The target is dTDP-4-dehydrorhamnose 3,5-epimerase.

Target sequence: MKNNKVSLYKPNPDKKVSSNIYKTSFQGLYYVSPTFFPDFRGFYSELCKLDELEKVIGSPFKVRQMNSSVSKLNVIRGIHAEDWNKLAVVTTGVCFCALVDLRPESKTFSKVEYFKLGFEADGLKGGLYIPSGVGNSFCVLKAPLNYLYLVDKLYQERDSKGDLAISVFDKDLNISWPILQGKMLLSKRDKESISLRRLFPNKF

Starting minibinder sequence: GTRWLTVLLEGPNDIVIDIFIDDGDDPRAIIRAALEEERDSLEDDDEFDAVLELAVAFYNGVDDLEDDRFDNLYLTLFEP

The predicted pose of the binder on its target:
């Protein structure tokens, strides 16, 4: 048997940096809370005011591309760090996210921060601003999962040398995924991802 | 706050249980009730009792639980 205790991110009022934006433990990674307006028909939400985001990050966030994925139960995606900044929002479903600092000069290099995102009961509503070099991964807890993300480069504009893929089973990261390993659904790319030590041998 | 305990058991019948325990709840009673809903997926009453005792001990702070009866039992406690 195996057992583990996992701390989930909770927005801390002392780490609030604007009306809707909170620091995390990683430099440049932010939680972005929505403004939420329910009524008898459902709800309306303001997911992110981009002027507010730009003021917090101290630079323009010029959205060049919008992407979405729709994922089934037990799907796991990642760990991916690309040469772009992302604003990621879960609009349906619930996921468990593991964010990995893959910036070799960062004080939090190789650390993992955990989030449960979604508009359903126990999920943290809204999204994350994910700077370039922070690895992104999630597994689906409640399907269908709609994962919308805005990026500041076109796919072809990225420096491919800045793209990293690391195994979700990496032993140094030791991520406790809350889904059965025999049920996990992964892409070929994610199945073939290598270890943190092989990508960063000078850090070990 | 609300704590999220997962009980994952891989076997002939997979068990996936999400247990939400609030401050003031009786953790043993909540965990037992959740396991009762999956009793047909467990081999027998001895397996039920063993999983219950391990889950309760883990929730109550025993970090290095080991039991050689279960190679495929995974207990995770998620705290906000």
């Amino acid at each position: 048997m195996k057992n583990n205790k996992v701390s989930l991110y909770k927005p801390n009022p002392d780490k609030k940096v604007s009306s809707n934006i909170y620091k995390t433990s990683f430099q440049g990674l932010y939680y972005v809370s929505p403004t939420f307006f329910p009524d008898f028909r459902g709800f309306y939400s303001e997911l992110c005011k981009l002027d507010e985001l730009e003021k917090v990050i101290g630079s323009p966030f010029k959205v060049r591309q919008m992407n979405s994925s729709v994922s089934k139960l037990n799907v796991i995606r990642g760990i991916h760090a690309e040469d772009w900044n992302k604003l990621a929002v879960v609009t349906t479903g619930v996921c468990f996210c593991a964010l990995v600092d893959l910036r070799p000069e960062s004080k939090t290099f190789s650390k993992v921060e955990y989030f449960k995102l979604g508009f359903e009961a126990d999920g943290l509503k809204g999204g994350l601003y994910i700077p370039s070099g922070v690895g992104n991964s999630f597994c689906v807890l409640k399907a269908p999962l709609n994962y919308l993300y805005l990026v500041d480069k076109l796919y072809q504009e990225r420096d491919s040398k800045g793209d990293l893929a690391i195994s979700v089973f990496d032993k140094d990261l030791n991520i406790s995924w809350p889904i059965l390993q025999g049920k996990m659904l992964l892409s070929k790319r994610d199945k073939e991802s290598i270890s943190l030590r092989r990508l960063f041998p000078n850090k070990f | 706050g609300t704590r999220w305990l997962t009980v994952l058991l891989e076997g002939p019948n997979d068990i996936v249980i999400d247990i939400f325990i609030d401050d003031g709840d009786d953790p043993r009673a909540i965990i037992r009730a959740a396991l009762e809903e999956e009793r047909d997926s467990l081999e027998d009453d001895d397996e039920f009792d063993a999983v219950l005792e391990l889950a309760v001990a883990f929730y109550n702070g025993v970090d290095d639980l080991e039991d050689d009866r279960f190679d495929n039992l995974y207990l995770t406690l998620f705290e906000p």

All structures and binding effects described here are computed predictions, not measurements.

## Round 1: Position 75

The replacement L75I, in the binder's third strand, is expected to enhance affinity. Both side chains leave the backbone hydrogen-bonded to target K2 and N4, but isoleucine gives up leucine's contact with target M1. With no contact added, one possible explanation is that a β-branched residue steadies the strand that pairs with the target. This variant becomes the working design.

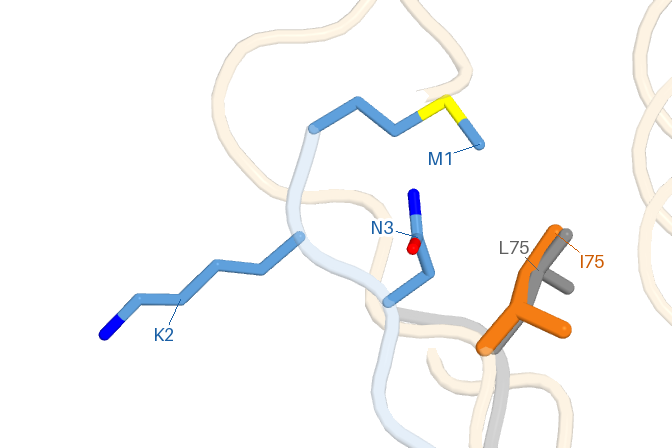
L75I beside target M1, K2 and N3, with the old side chain in gray, the new one in orange and target residues in blue. These views use one predicted model apiece and draw its polar contacts as dashes; a bond that most other predictions lack is treated as absent in the text.

## Round 2: Positions 20, 79 and 80

Together, F20L, E79L and P80F leave predicted affinity essentially unchanged. In the second strand, L20 rests against target D122, which F20 only grazed. Position 79 keeps its backbone bonds to target V6 and L8, while the terminal residue shifts from target K10 to L8. Binder T76 loses contact with target S176. These exchanges bring no net benefit and are not kept.

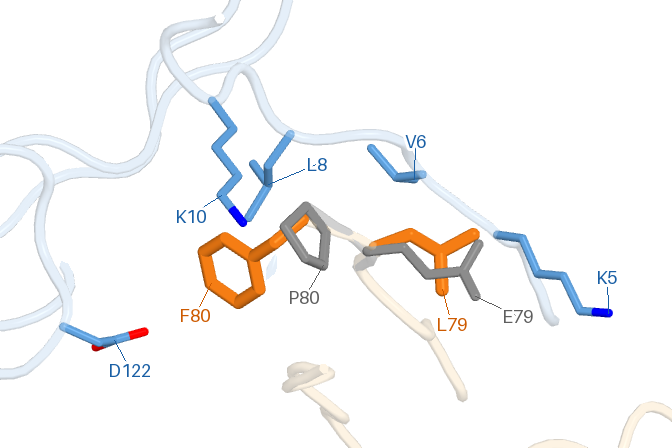
E79L and P80F with target K5, V6, L8, K10 and D122.

## Round 3: Positions 58 and 78

Combining F58L with F78M is expected to reduce affinity sharply. In the working design, F58 in the second helix lies against target N3, N4 and K5, and F78 in the third strand covers target V6, L8, F96 and P178. The variant cannot be placed on the target with confidence, so its contacts are unknown. One or both rings may provide packing that an aliphatic side chain cannot, and both phenylalanines stay.

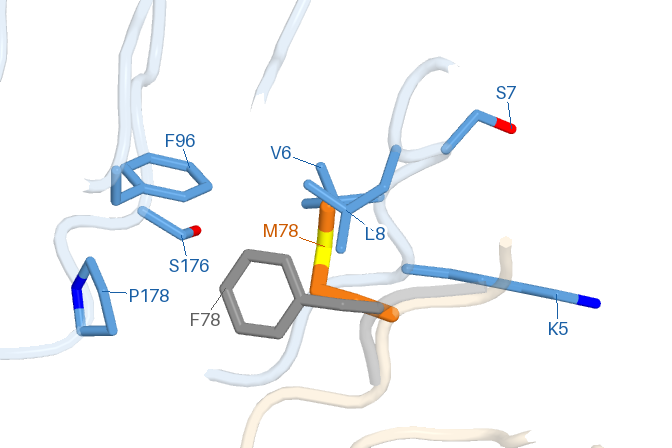
F78M overlaid on the working design's pose, near target V6, L8, F96 and P178.

## Round 4: Positions 6, 47 and 74

Affinity is expected to rise with T6Q, E47Q and Y74E. In the first strand, T6 hardly reaches target P178, whereas the longer Q6 packs against it and hydrogen-bonds to its backbone. E74 preserves tyrosine's contact with target K2 and adds a hydrogen bond to target N4, which binder T76 now bonds to as well. Helix position 47 has no lasting target contact in either form.

The new polar bonds plausibly outweigh a few lost packing contacts, though no single replacement can be credited. All three enter the working design.

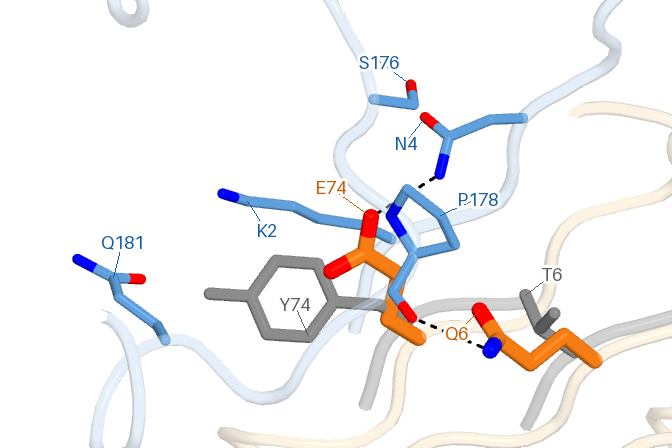
Y74E and T6Q with target K2, N4 and P178.

## Round 5: Positions 10, 74 and 78

The set E10Q, E74A and F78Y is expected to reduce affinity. Loop residue Q10 still touches target L180 but loses glutamate's hydrogen bonds to the backbone of target Q181 and G182. A74 scarcely reaches target K2, and both binder 74 and T76 lose their bonds to target N4. Y78 retains the ring's packing and adds a bond to the backbone of target S176, apparently too little to compensate. The set is dropped.

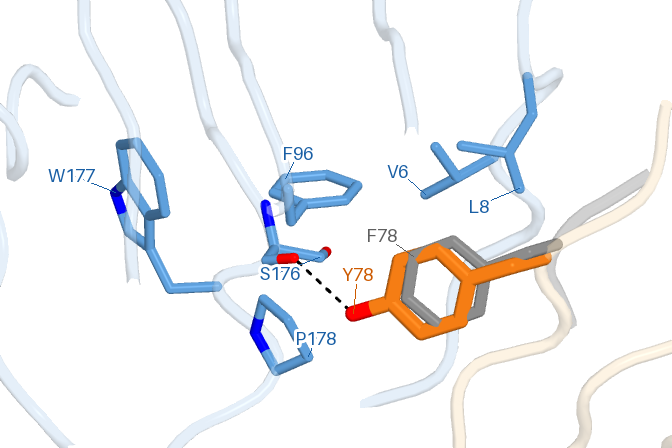
F78Y among target V6, L8, F96, S176 and P178.

## Round 6: Positions 14, 64 and 80

A large reduction in affinity is expected from D14I, D64N and P80V, all in loops. I14 stays against target L180 but cannot form aspartate's salt bridge to target K183. N64 loses the backbone hydrogen bond to target N3, and binder E10 loses its bond to target G182. V80 touches target L8 as well as K10. Weaker polar anchoring may contribute, but the contacts do not single out a cause. None is retained.

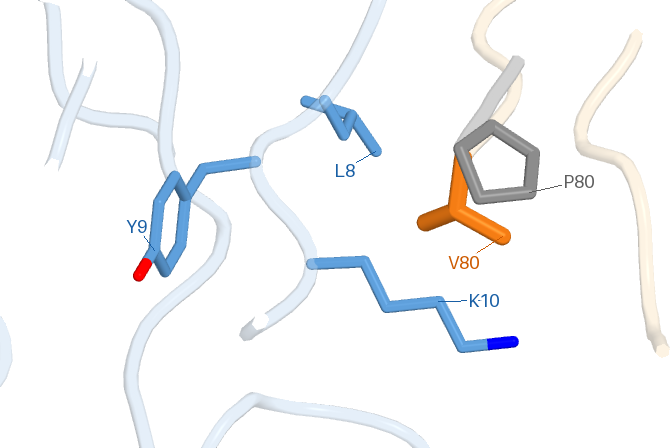
P80V beside target L8, Y9 and K10.

## Round 7: Position 58

On its own, F58Y is expected to reduce affinity. Tyrosine gains hydrogen bonds to the backbone of target N4 and K5 but stops packing against K5. Binder E79 replaces D63 as the salt-bridge partner of target K5, and binder L65 leaves target M1. Accommodating the hydroxyl may disturb the surrounding packing more than its bonds repay. F58 remains.

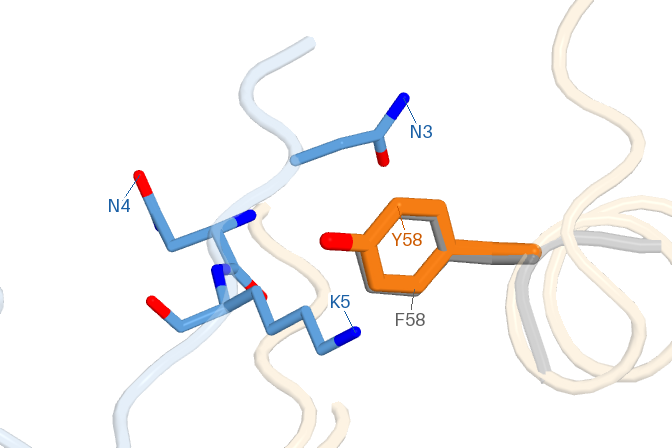
F58Y against target N3, N4 and K5.

## Round 8: Positions 16 and 57

Pairing V16K with A57D is expected to enhance affinity. In the second strand, lysine packs against target L180 as valine did, presumably through its hydrocarbon stem. Helix position 57 makes no consistent target contact before or after. Binder E10 gains packing on target Q181, while the salt bridges from binder D14 to target K183 and binder D63 to target K5 disappear, so neither seems essential. The contacts do not clearly explain the gain. Both replacements join the working design.

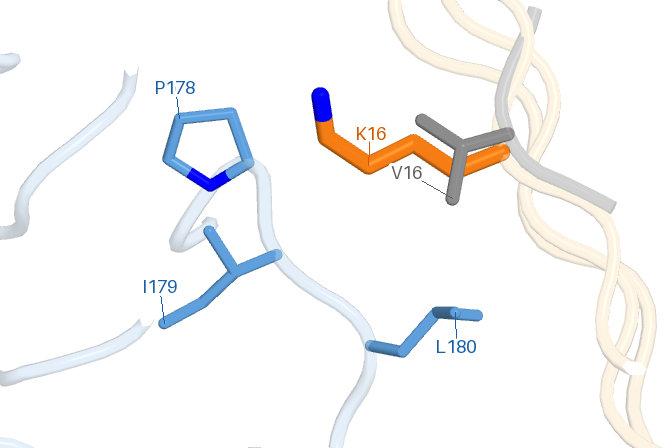
V16K near target P178, I179 and L180.

## Round 9: Positions 63 and 75

With D63F and I75V, affinity is expected to fall. Loop residue F63 packs on target K5, which D63 only brushed, while binder F58 loses that contact, suggesting that the rings compete. V75 keeps the backbone bonds to target K2 and N4. It is β-branched like isoleucine but smaller, and its own effect cannot be separated here. The working design is unchanged.

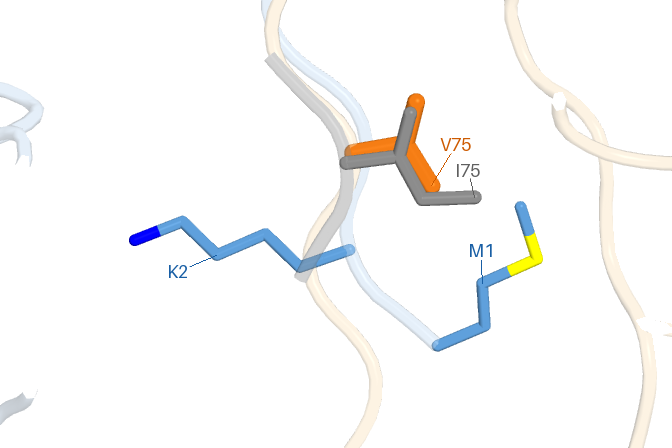
I75V beside target M1 and K2.

## Round 10: Positions 16 and 74

K16L and E74D together are expected to reduce affinity. L16 touches target I179 in addition to L180. The shorter D74 bonds to the backbone of target K2 instead of reaching N4, and binder T76 also loses its N4 bond. The same two bonds vanish in round 5, which suggests that glutamate's length matters, although both rounds include other replacements. K16 and E74 stay.

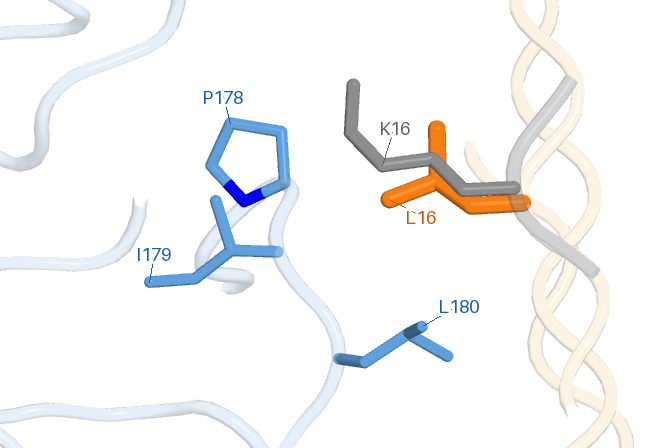
K16L near target P178, I179 and L180.

## Round 11: Positions 66 and 73

Lower affinity is expected for E66F with L73N. Loop residue E66 has only a marginal contact with target M1, and F66 finds no stable partner. In the third strand, N73 keeps the backbone bond to target K2 but loses leucine's packing on M1. Binder L54 also leaves that methionine, while binder F70 and I75 pack against it. This rearranged hydrophobic cluster may hold it less well, and the pair is set aside.

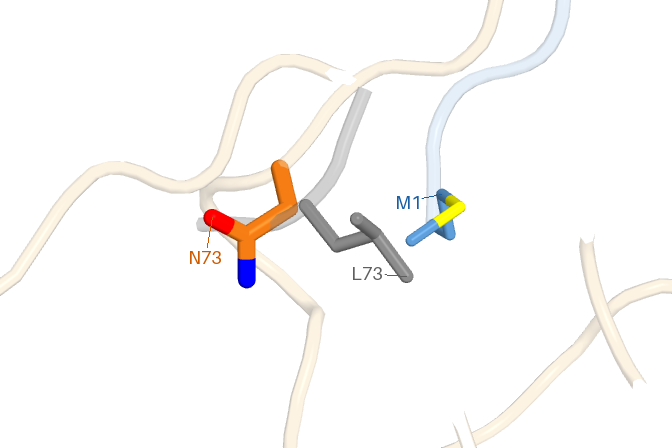
L73N next to target M1.

## Round 12: Position 75

The single replacement I75Y is expected to reduce affinity. Tyrosine keeps the strand's bonds to target K2 and N4 and adds packing on M1. However, binder F70 loses its backbone bond to target M1, and binder F58 loses contact with target N4. The bulky ring probably crowds the target's N-terminus. As with leucine in round 1, touching M1 from here accompanies weaker predicted binding, so I75 is kept.

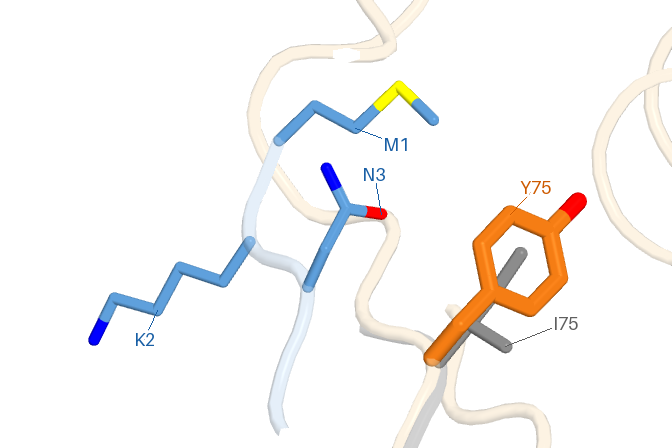
I75Y beside target M1, K2 and N3.

## Round 13: Position 76

Affinity is expected to decline with T76F. This third-strand threonine hydrogen-bonds to target N4, whereas phenylalanine only packs there and extends to target S176, W177 and P178. Binder L8 gains contacts nearby, but binder W4 leaves target P178 and binder K16 leaves target L180. The ring seems to cost a hydrogen bond and displace existing packing. T76 stays.

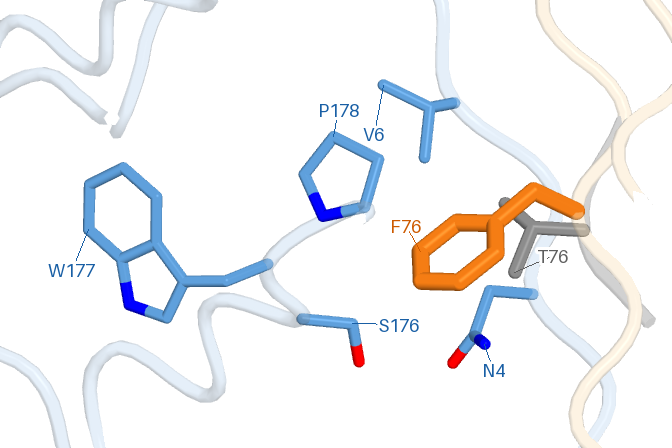
T76F among target N4, V6, S176, W177 and P178.

## Round 14: Positions 10 and 20

E10D with F20Y is expected to make little difference to affinity. The shorter D10 keeps its contact with target L180 and its bond to the Q181 backbone, but loses Q181 packing and the G182 bond. Y20 hydrogen-bonds to target K116 and D122, and binder D14 regains its salt bridge to target K183. Gains and losses may cancel, and neither replacement is adopted.

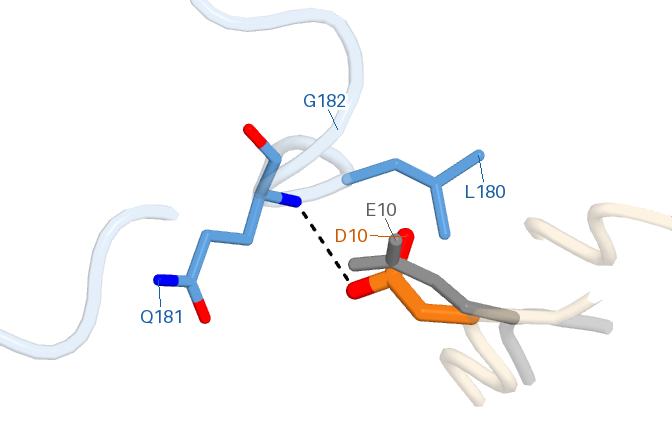
E10D beside target L180, Q181 and G182.

## Round 15: Position 73

L73E alone is expected to reduce affinity greatly. Glutamate keeps both the packing on target M1 and the backbone bond to target K2, so lost contacts do not account for the drop. A likely cause is the cost of burying a charge in the hydrophobic cluster around the methionine. This fits the decline with polar N73 in round 11, and L73 is retained.

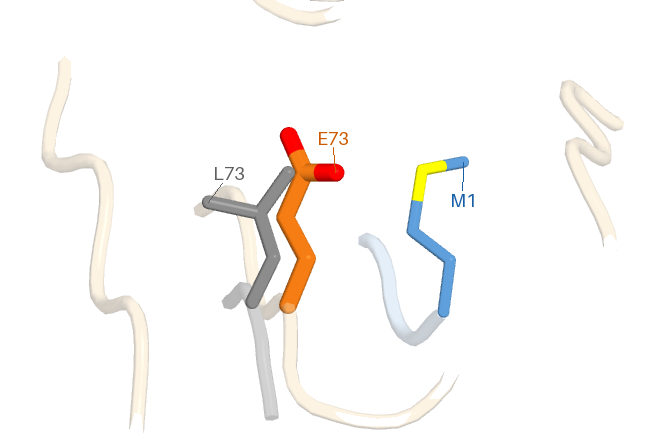
L73E next to target M1.

## What the predictions favor

The best design is the one from round 8, carrying T6Q, V16K, E47Q, A57D, Y74E and L75I. Its predicted affinity is far higher than the starting design's, and its interface is modelled with confidence.

Final sequence: GTRWLQVLLEGPNDIKIDIFIDDGDDPRAIIRAALEEERDSLEDDDQFDAVLELAVDFYNGVDDLEDDRFDNLEITLFEP

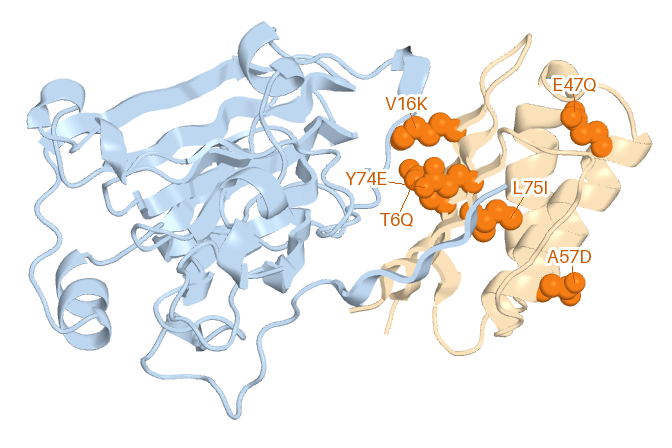
The final complex, with the target in pale blue, the binder in pale orange and side chains that differ from the start as orange spheres.

The predictions favor a binder strand, residues 73 to 79, that pairs with the backbone of target K2, N4, V6 and L8. Along it, they prefer leucine at 73 to enclose target M1 with binder L54 and L65, isoleucine at 75, and glutamate at 74 and threonine at 76 to hydrogen-bond to target N4. Phenylalanine suits binder 58, against target N3 to K5, and binder 78, over target V6, L8, F96 and P178.

A second patch centers on target P178 to G182. Binder W4 packs on P178, binder L8, D14 and K16 surround L180, and binder Q6 and E10 supply polar groups long enough to reach the target backbone. Support for Q6, E10, K16, E74 and F78 comes only from combined replacements.

The predictions disfavor polar or charged side chains at binder 73, bulky rings at 75 or 76, and a hydroxyl on the ring at 58. Added contacts tend not to help when they displace packing or hydrogen bonds already in place.